Tuning a nanobody against a bacterial sulfurtransferase

The starting design was a nanobody set against a mostly helical face of a sulfurtransferase from Gammaproteobacteria. Nothing was tested at the bench: the structures and all changes in binding are computed predictions.

Target: MTADIAFDAYGFLTDPEAWNEEVAQAIAEKLGLGRLTEDHWNIIGYVREHYLKTGAIHPPEEICHRFHLDKRCIWQLFKGPLELWKVAGLPYPGAEAYTYMADMEPPA

Starting nanobody: QVQLVESGGALVQPGGSLRLSCAASGFTDDVSWMRWYRQAPGKEREWVAGMFRSGRSGSYEDSVKGRFTISRDDARNTVYLQMNSLKPEDTAVYYCNVFQGQNYWGQGTQVTVSS

Computed backbone of the complex, before any changes:
């Protein structure tokens, strides 16, 4: 493993190009998620693809619907949108997006 | 239509080397995430190596680390797996996987490591 992995004060990866599946699994273990499953990887891949390509931040329910999962899947699989963002190795999203993710409640 | 075509599987002796290729076609954009999986007889398919387009380096399952190297030719949407120091335990059908909005799978290429 190289020593080029750095996190900011909020725990976000500072360089998304340093991310890979080994880094993601290490972050997941630190967050208490255990071993990432195929459902986790599909969601991680989707979020990374869209954010890094366009800057898009998709609502959790849209992501869950796309993968035919329960509407609460982000909380079920990742404990929440903020944790998903961290595991996906995406940089600090800015104060507004951070607060939105941190305060978001799972759908009923 | 999207196609993934693996090639390079062969019968090789222990300690030998093989290079697998997977050519992706039919995608409208450059593919973002290319991976190799393998499935040995009687076992579940397992992840071997992966590489994001935006990533500087590949990632590897522990048992192949140091022996296998994943690389990409983004101009051709092709991913490679250089396999060195092959062991009988590496015997499997190797599958290419592309994630581009969803998962796409190739048909597989057989690698057999036997004396």
């Amino acid at each position: 493993m190289t020593a080029d992995i750095a996190f900011d004060a909020y725990g976000f990866l500072t360089d998304p190009e340093a991310w890979n599946e080994e880094v993601a699994q290490a972050i997941a273990e630190k967050l208490g998620l255990g071993r990432l499953t195929e459902d986790h990887w599909n969601i991680i891949g989707y979020v990374r693809e869209h954010y890094l390509k366009t800057g898009a931040i998709h609502p959790p329910e849209e992501i869950c619907h796309r993968f035919h999962l329960d509407k609460r899947c982000i909380w079920q699989l990742f404990k929440g949108p903020l944790e998903l963002w961290k595991v996906a190795g995406l940089p600090y999203p800015g104060a507004e997006a951070y607060t939105y993710m941190a305060d978001m409640e799972p759908p009923a | 239509q999207v196609q993934l075509v693996e090639s390079g599987g062969a019968l090789v002796q222990p300690g030998g080397s093989l290079r697998l290729s997977c050519a992706a076609s039919g995608f409208t954009d450059d593919v973002s995430w290319m991976r190799w999986y393998r499935q040995a007889p009687g076992k579940e398919r397992e992840w071997v190596a992966g590489m994001f387009r935006s990533g500087r380096s590949g990632s590897y399952e522990d048992s192949v680390k140091g022996r296998f190297t994943i690389s990409r030719d983004d101009a051709r949407n092709t991913v490679y797996l250089q396999m060195n120091s092959l062991k009988p335990e590496d015997t499997a059908v190797y599958y290419c996987n592309v994630f581009q909005g969803q998962n796409y799978w190739g048909q597989g290429t057989q690698v057999t490591v036997s004396s």

Residues are numbered sequentially along each chain, with no antibody scheme. The nanobody's CDR2 loop lay along an acidic stretch of the target, where its R56 formed salt bridges with D4, D15 and E17, and its F52 rested against target W19 and R48. In CDR3, F99 nestled among target N42, G45, Y46 and F67, while Q100 and G101 hydrogen-bonded to target E49. CDR1 placed W33 against target E21, W41 and G45, and the framework reached target E21, E22 and E38. Each mutant was built on the best design so far, called the reference, and compared with it.

The first mutant combined M51→R and S54→D in CDR2, and its predicted affinity was higher. M51 had made no consistent contact, and the arginine only grazed target E21. S54 had brushed target E17, R48 and L52, of which the aspartate kept just E17. A positive charge near E21 may have helped, but such faint contacts explain little, and neither substitution was tested alone. Both entered the reference.

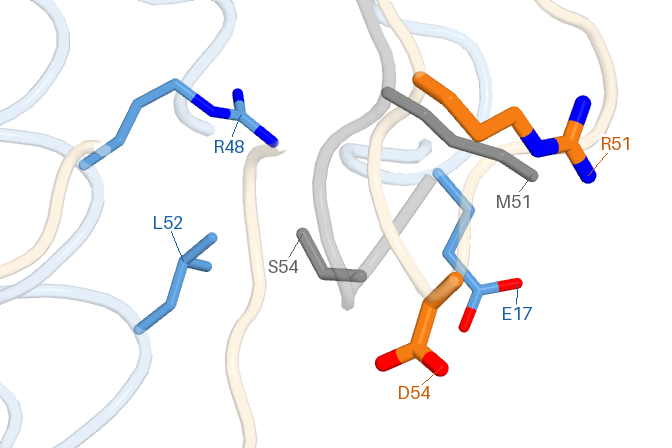
M51→R and S54→D near target E17, R48 and L52, with old side chains in gray, new ones in orange and target residues in blue. These views use one predicted model apiece and draw its polar contacts as dashes; the description keeps to bonds found in a majority of the models.

Pairing R56→F with S59→E, also in CDR2, made predicted affinity far lower. R56 had formed a salt bridge with target D15, while S59 had sat against target N20 and E22 and hydrogen-bonded to E21. The mutant could not be placed reliably on the target, so its contacts are unknown. Removing a positive charge and adding a negative one plausibly suited this acidic surface poorly.

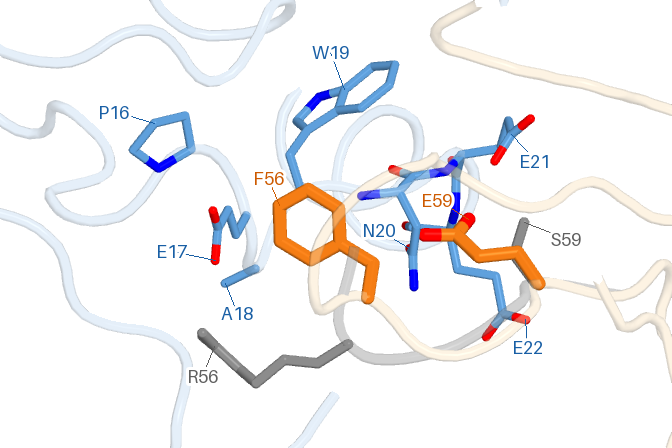
R56→F and S59→E, overlaid on the reference pose beside target residues P16 through E22.

With R56→N alone, predicted affinity was again much lower, and no dependable binding geometry emerged. Asparagine is polar but short and neutral, so it probably could not replace the arginine's charge pairing with target D15 or its contact with A18.

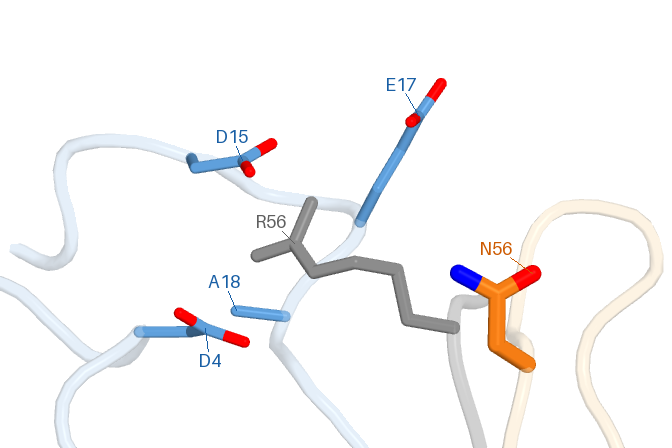
R56→N superimposed on the reference pose, with target D4, D15, E17 and A18.

The CDR2 substitutions D54→S and G58→P together lowered predicted affinity sharply. Both positions had made only glancing contact, D54 with target E17 and G58 with target N20 and E22, and the mutant's placement was uncertain. Serine had been tolerated at 54 in the starting design, which casts suspicion on proline and its restricted backbone, though the pair does not separate the two effects.

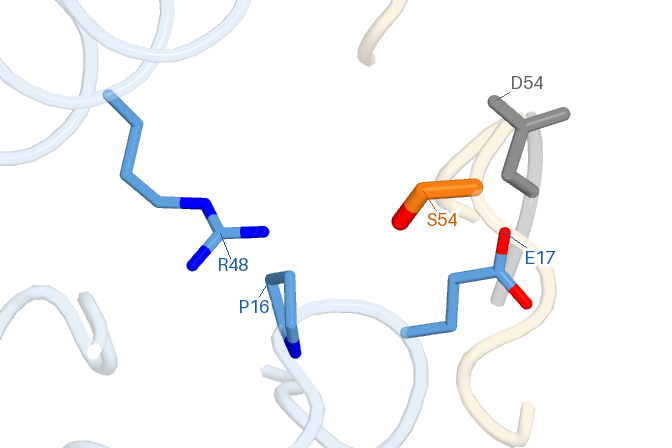
D54→S laid onto the reference pose near target P16, E17 and R48.

A mutant carrying S59→T in CDR2 and G101→F in CDR3 also had far lower predicted affinity. S59 had fitted against target N20, E21 and E22, and the backbone of G101 had hydrogen-bonded to target E49 and R66. Either larger side chain might have crowded a close approach, but there was no trustworthy structure in which to check.

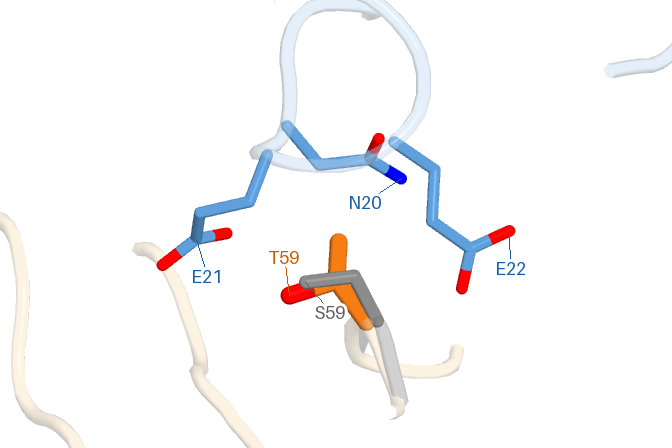
S59→T overlaid on the reference pose, next to target N20, E21 and E22.

G55→V, in CDR2, raised predicted affinity. Where the glycine had merely skimmed target E17, the valine leaned on target W19. Nanobody F52 gained contact with target E21 as framework W47 lost it, and the backbone of G58 found a hydrogen bond to target N20. A small hydrophobic group against the tryptophan likely helped seat the loop. V55 was carried forward.

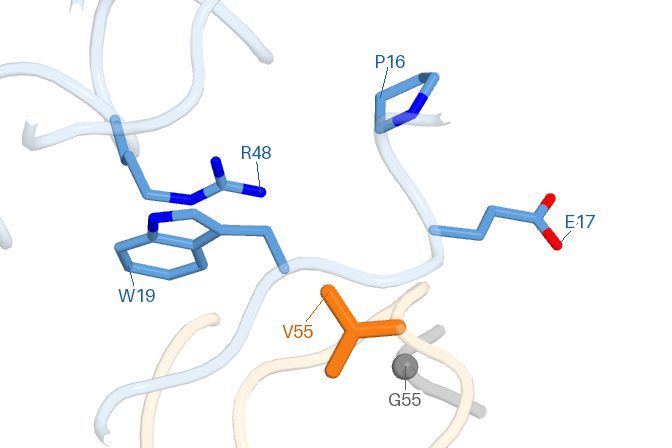
G55→V among target P16, E17, W19 and R48.

Predicted affinity fell steeply when R56→K and G58→Y were made together. In the reference, R56 formed salt bridges with target D15 and E17, and lysine kept only the one to D15. The tyrosine hardly engaged target N20, and the backbone hydrogen bond there disappeared. Nanobody W47 also replaced F52 against target E21. Either substitution could have contributed.

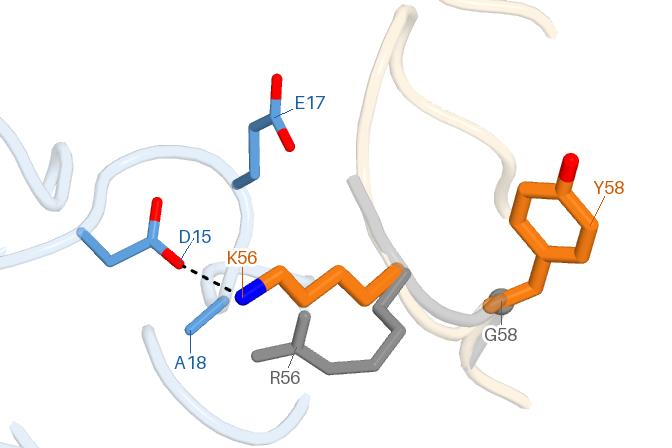
R56→K and G58→Y, shown with target D15, E17 and A18.

In CDR1, S32→Y gave lower predicted affinity. The serine had scarcely reached target E49, whereas the tyrosine lay against target R48 and E49 and hydrogen-bonded to R48. Nanobody D54 gained a salt bridge to R48 as well, but F52 lost its contact with that arginine. The new interactions may have come at the expense of a more valuable one.

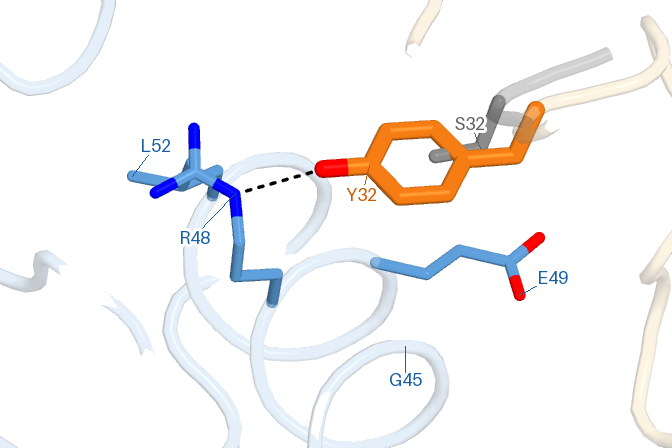
S32→Y beside target G45, R48, E49 and L52.

On its own, R56→K lowered predicted affinity. Lysine preserved the salt bridge to target D15 and the backbone hydrogen bond with target E17, but lost the salt bridge to E17. Arginine's broad guanidinium group seems better able to span both acids. The drop was smaller than with G58→Y included, suggesting that the tyrosine had carried a cost of its own.

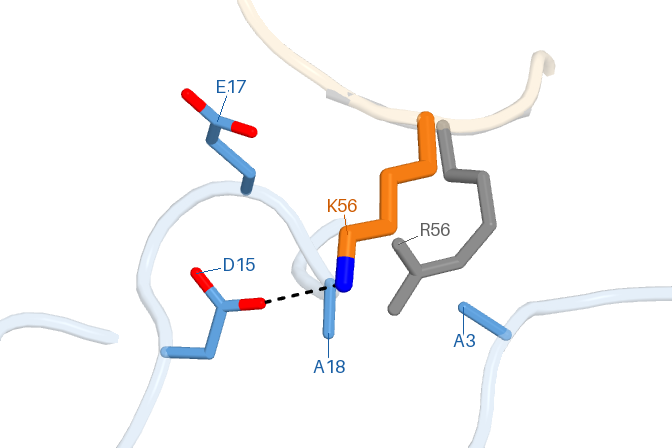
R56→K with target A3, D15, E17 and A18.

Shortening the same residue with R56→S left predicted affinity far below that of the reference. Serine still hydrogen-bonded to the backbone of target E17, but the salt bridges were gone. Taken with lysine and asparagine, this suggests that a long, positive side chain mattered here and that hydrogen bonding alone could not stand in for it.

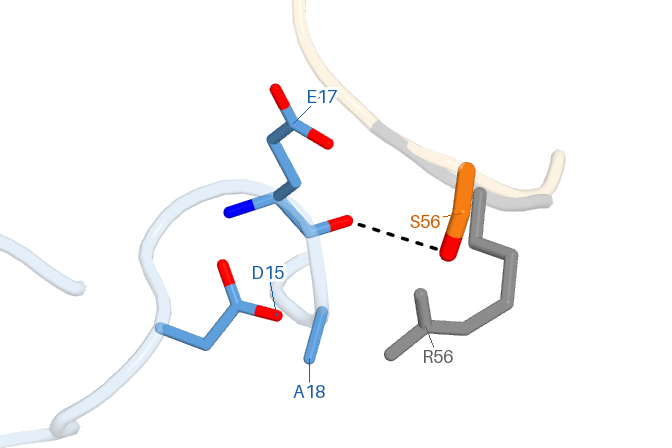
R56→S facing target D15, E17 and A18.

The CDR2 substitution F52→N brought a large drop in predicted affinity. The phenyl ring had been wedged against target W19, E21 and R48, and without it the nanobody had no convincing position. A small polar amide presumably could not cover the tryptophan and the nonpolar stems of the charged side chains as the ring had.

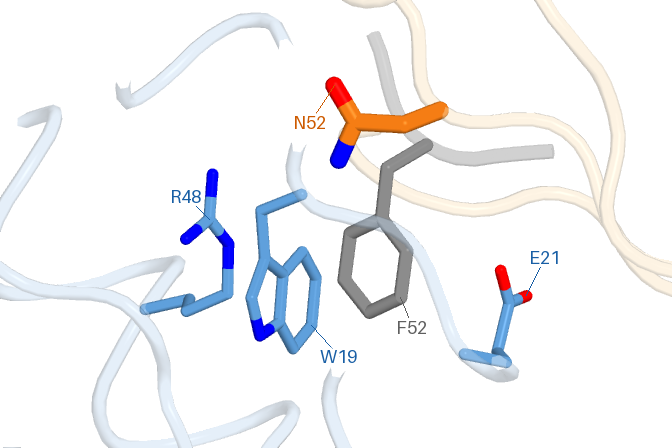
F52→N superimposed on the reference pose, amid target W19, E21 and R48.

Combining R56→K with G101→R produced much lower predicted affinity. R101 kept the backbone hydrogen bond to target E49, added one to target R66 and formed a salt bridge with E49, while K56 again gave up the salt bridge to target E17. Since this pair fared worse than the lysine alone, R101 probably did harm, for reasons its contacts do not reveal.

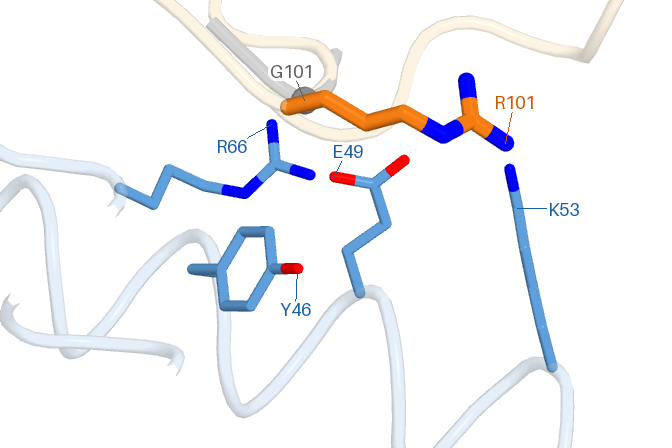
G101→R near target Y46, E49, K53 and R66.

For the mutant S59→G, predicted affinity was higher. The serine had pressed against target N20, E21 and E22 and hydrogen-bonded to E21, while glycine bonded to E21 through its backbone. Nanobody W47 regained contact with that glutamate as W33 stopped resting on it. Removing the side chain may have let the main chain settle more favorably, which would fit the poor showing of the pairs containing glutamate or threonine here. G59 joined the reference.

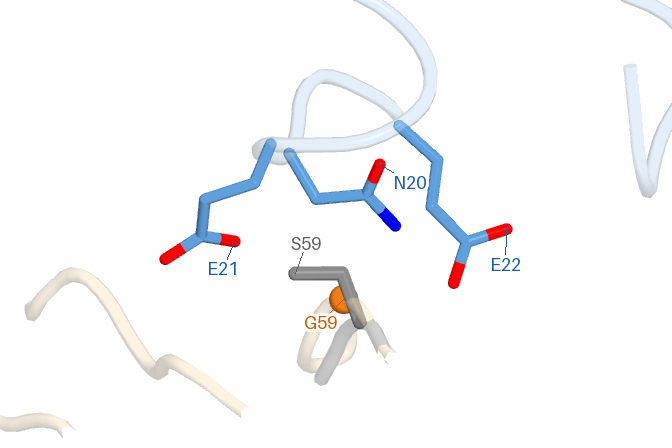
S59→G alongside target N20, E21 and E22.

D54→F, in CDR2, reduced predicted affinity. Like the aspartate, the ring only brushed target E17 and L52, adding a light touch on P16. Elsewhere, nanobody D29 lost its salt bridge to target K53, which hydrogen-bonded to nanobody D30 and S32 instead, and target E21 traded its contacts with R51 and F52 for one with W33. The ring apparently disturbed the interface without finding a pocket.

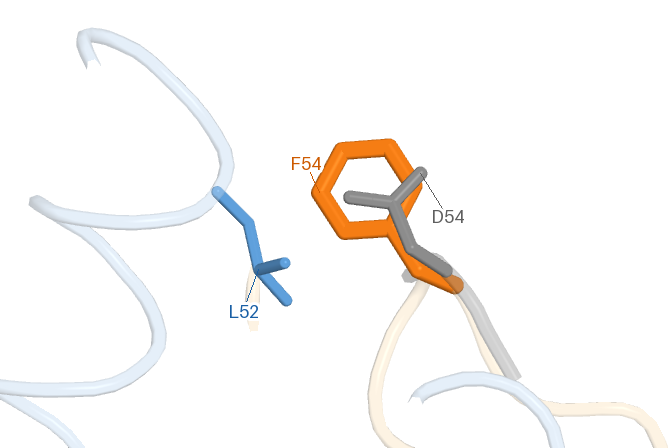
D54→F next to target L52.

With G50→S in CDR2 and Q100→L in CDR3, predicted affinity came out far lower. G50 had been at the edge of contact with target E21, and Q100 had both lain against and hydrogen-bonded to target E49. The mutant's binding mode could not be established. Leucine's side chain cannot make that hydrogen bond, and serine might have crowded position 50, so either could be responsible.

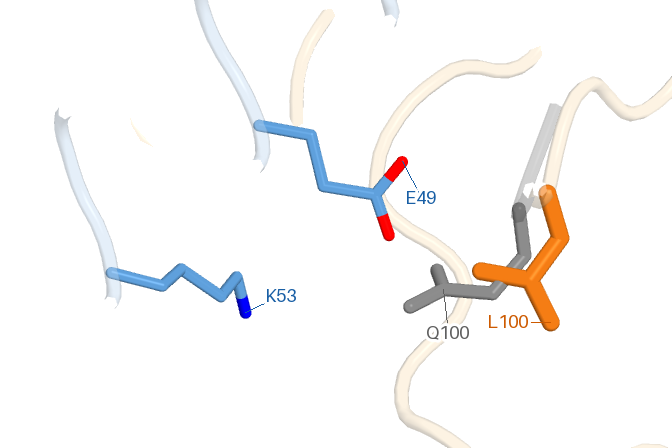
Q100→L laid onto the reference pose by target E49 and K53.

R56→K together with G101→M greatly lowered predicted affinity. The methionine reached target H50 and kept the backbone hydrogen bond to E49, but lost the one to R66. The lysine again lacked the salt bridge to target E17. In CDR2, R51 and F52 also let go of target E21 and V55 left target W19, with nanobody W33 contacting both instead. The blame cannot be cleanly divided, and the reference stood.

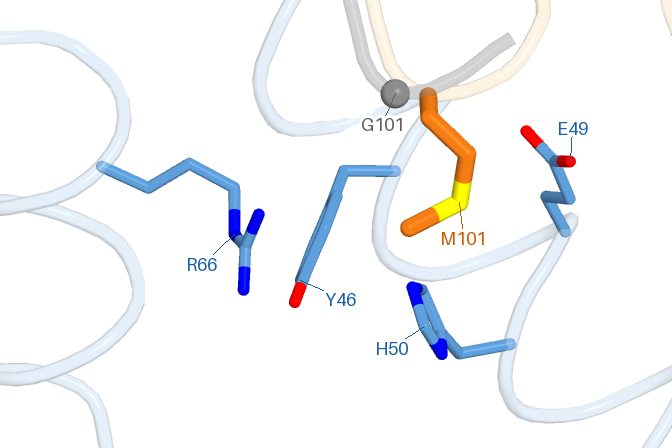
G101→M with target Y46, E49, H50 and R66.

The best design overall carried M51→R, S54→D, G55→V and S59→G. Its predicted affinity was far higher than that of the starting nanobody, and its interface was modelled with confidence.

Final nanobody: QVQLVESGGALVQPGGSLRLSCAASGFTDDVSWMRWYRQAPGKEREWVAGRFRDVRSGGYEDSVKGRFTISRDDARNTVYLQMNSLKPEDTAVYYCNVFQGQNYWGQGTQVTVSS

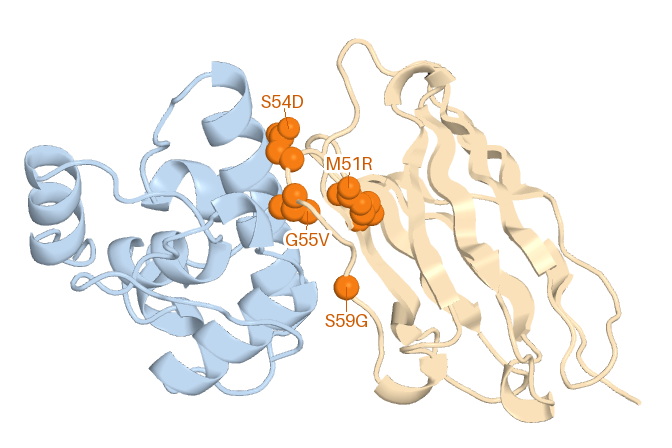
The whole final complex, with the target in pale blue, the nanobody in pale orange and side chains that differ from the start as orange spheres.

Against this target, the predictions favor a CDR2 that closely follows the acidic stretch from D15 to E22. That means arginine at nanobody position 56 to span target D15 and E17, an aromatic ring at 52 against target W19, E21 and R48, and a small hydrophobic side chain at 55 on W19. Glycines are preferred at 58 and 59, where the backbone bonds to target N20 and E21. Nanobody R51 and D54 are supported only as a pair. Along the target's helices, nanobody W33 and F99 supply aromatic contact, though neither was varied, while Q100 and the backbone of G101 hold target E49.

The predictions disfavor replacing nanobody R56, even with lysine, swapping F52 for a small polar residue, or adding rings at 32 and 54. Larger residues at 58, 59 and 101 also look risky, although they were tried only in pairs. On this surface, added bulk often made new contacts while lowering predicted affinity, so the better prospects are modest changes that keep the existing salt bridges and backbone hydrogen bonds in place.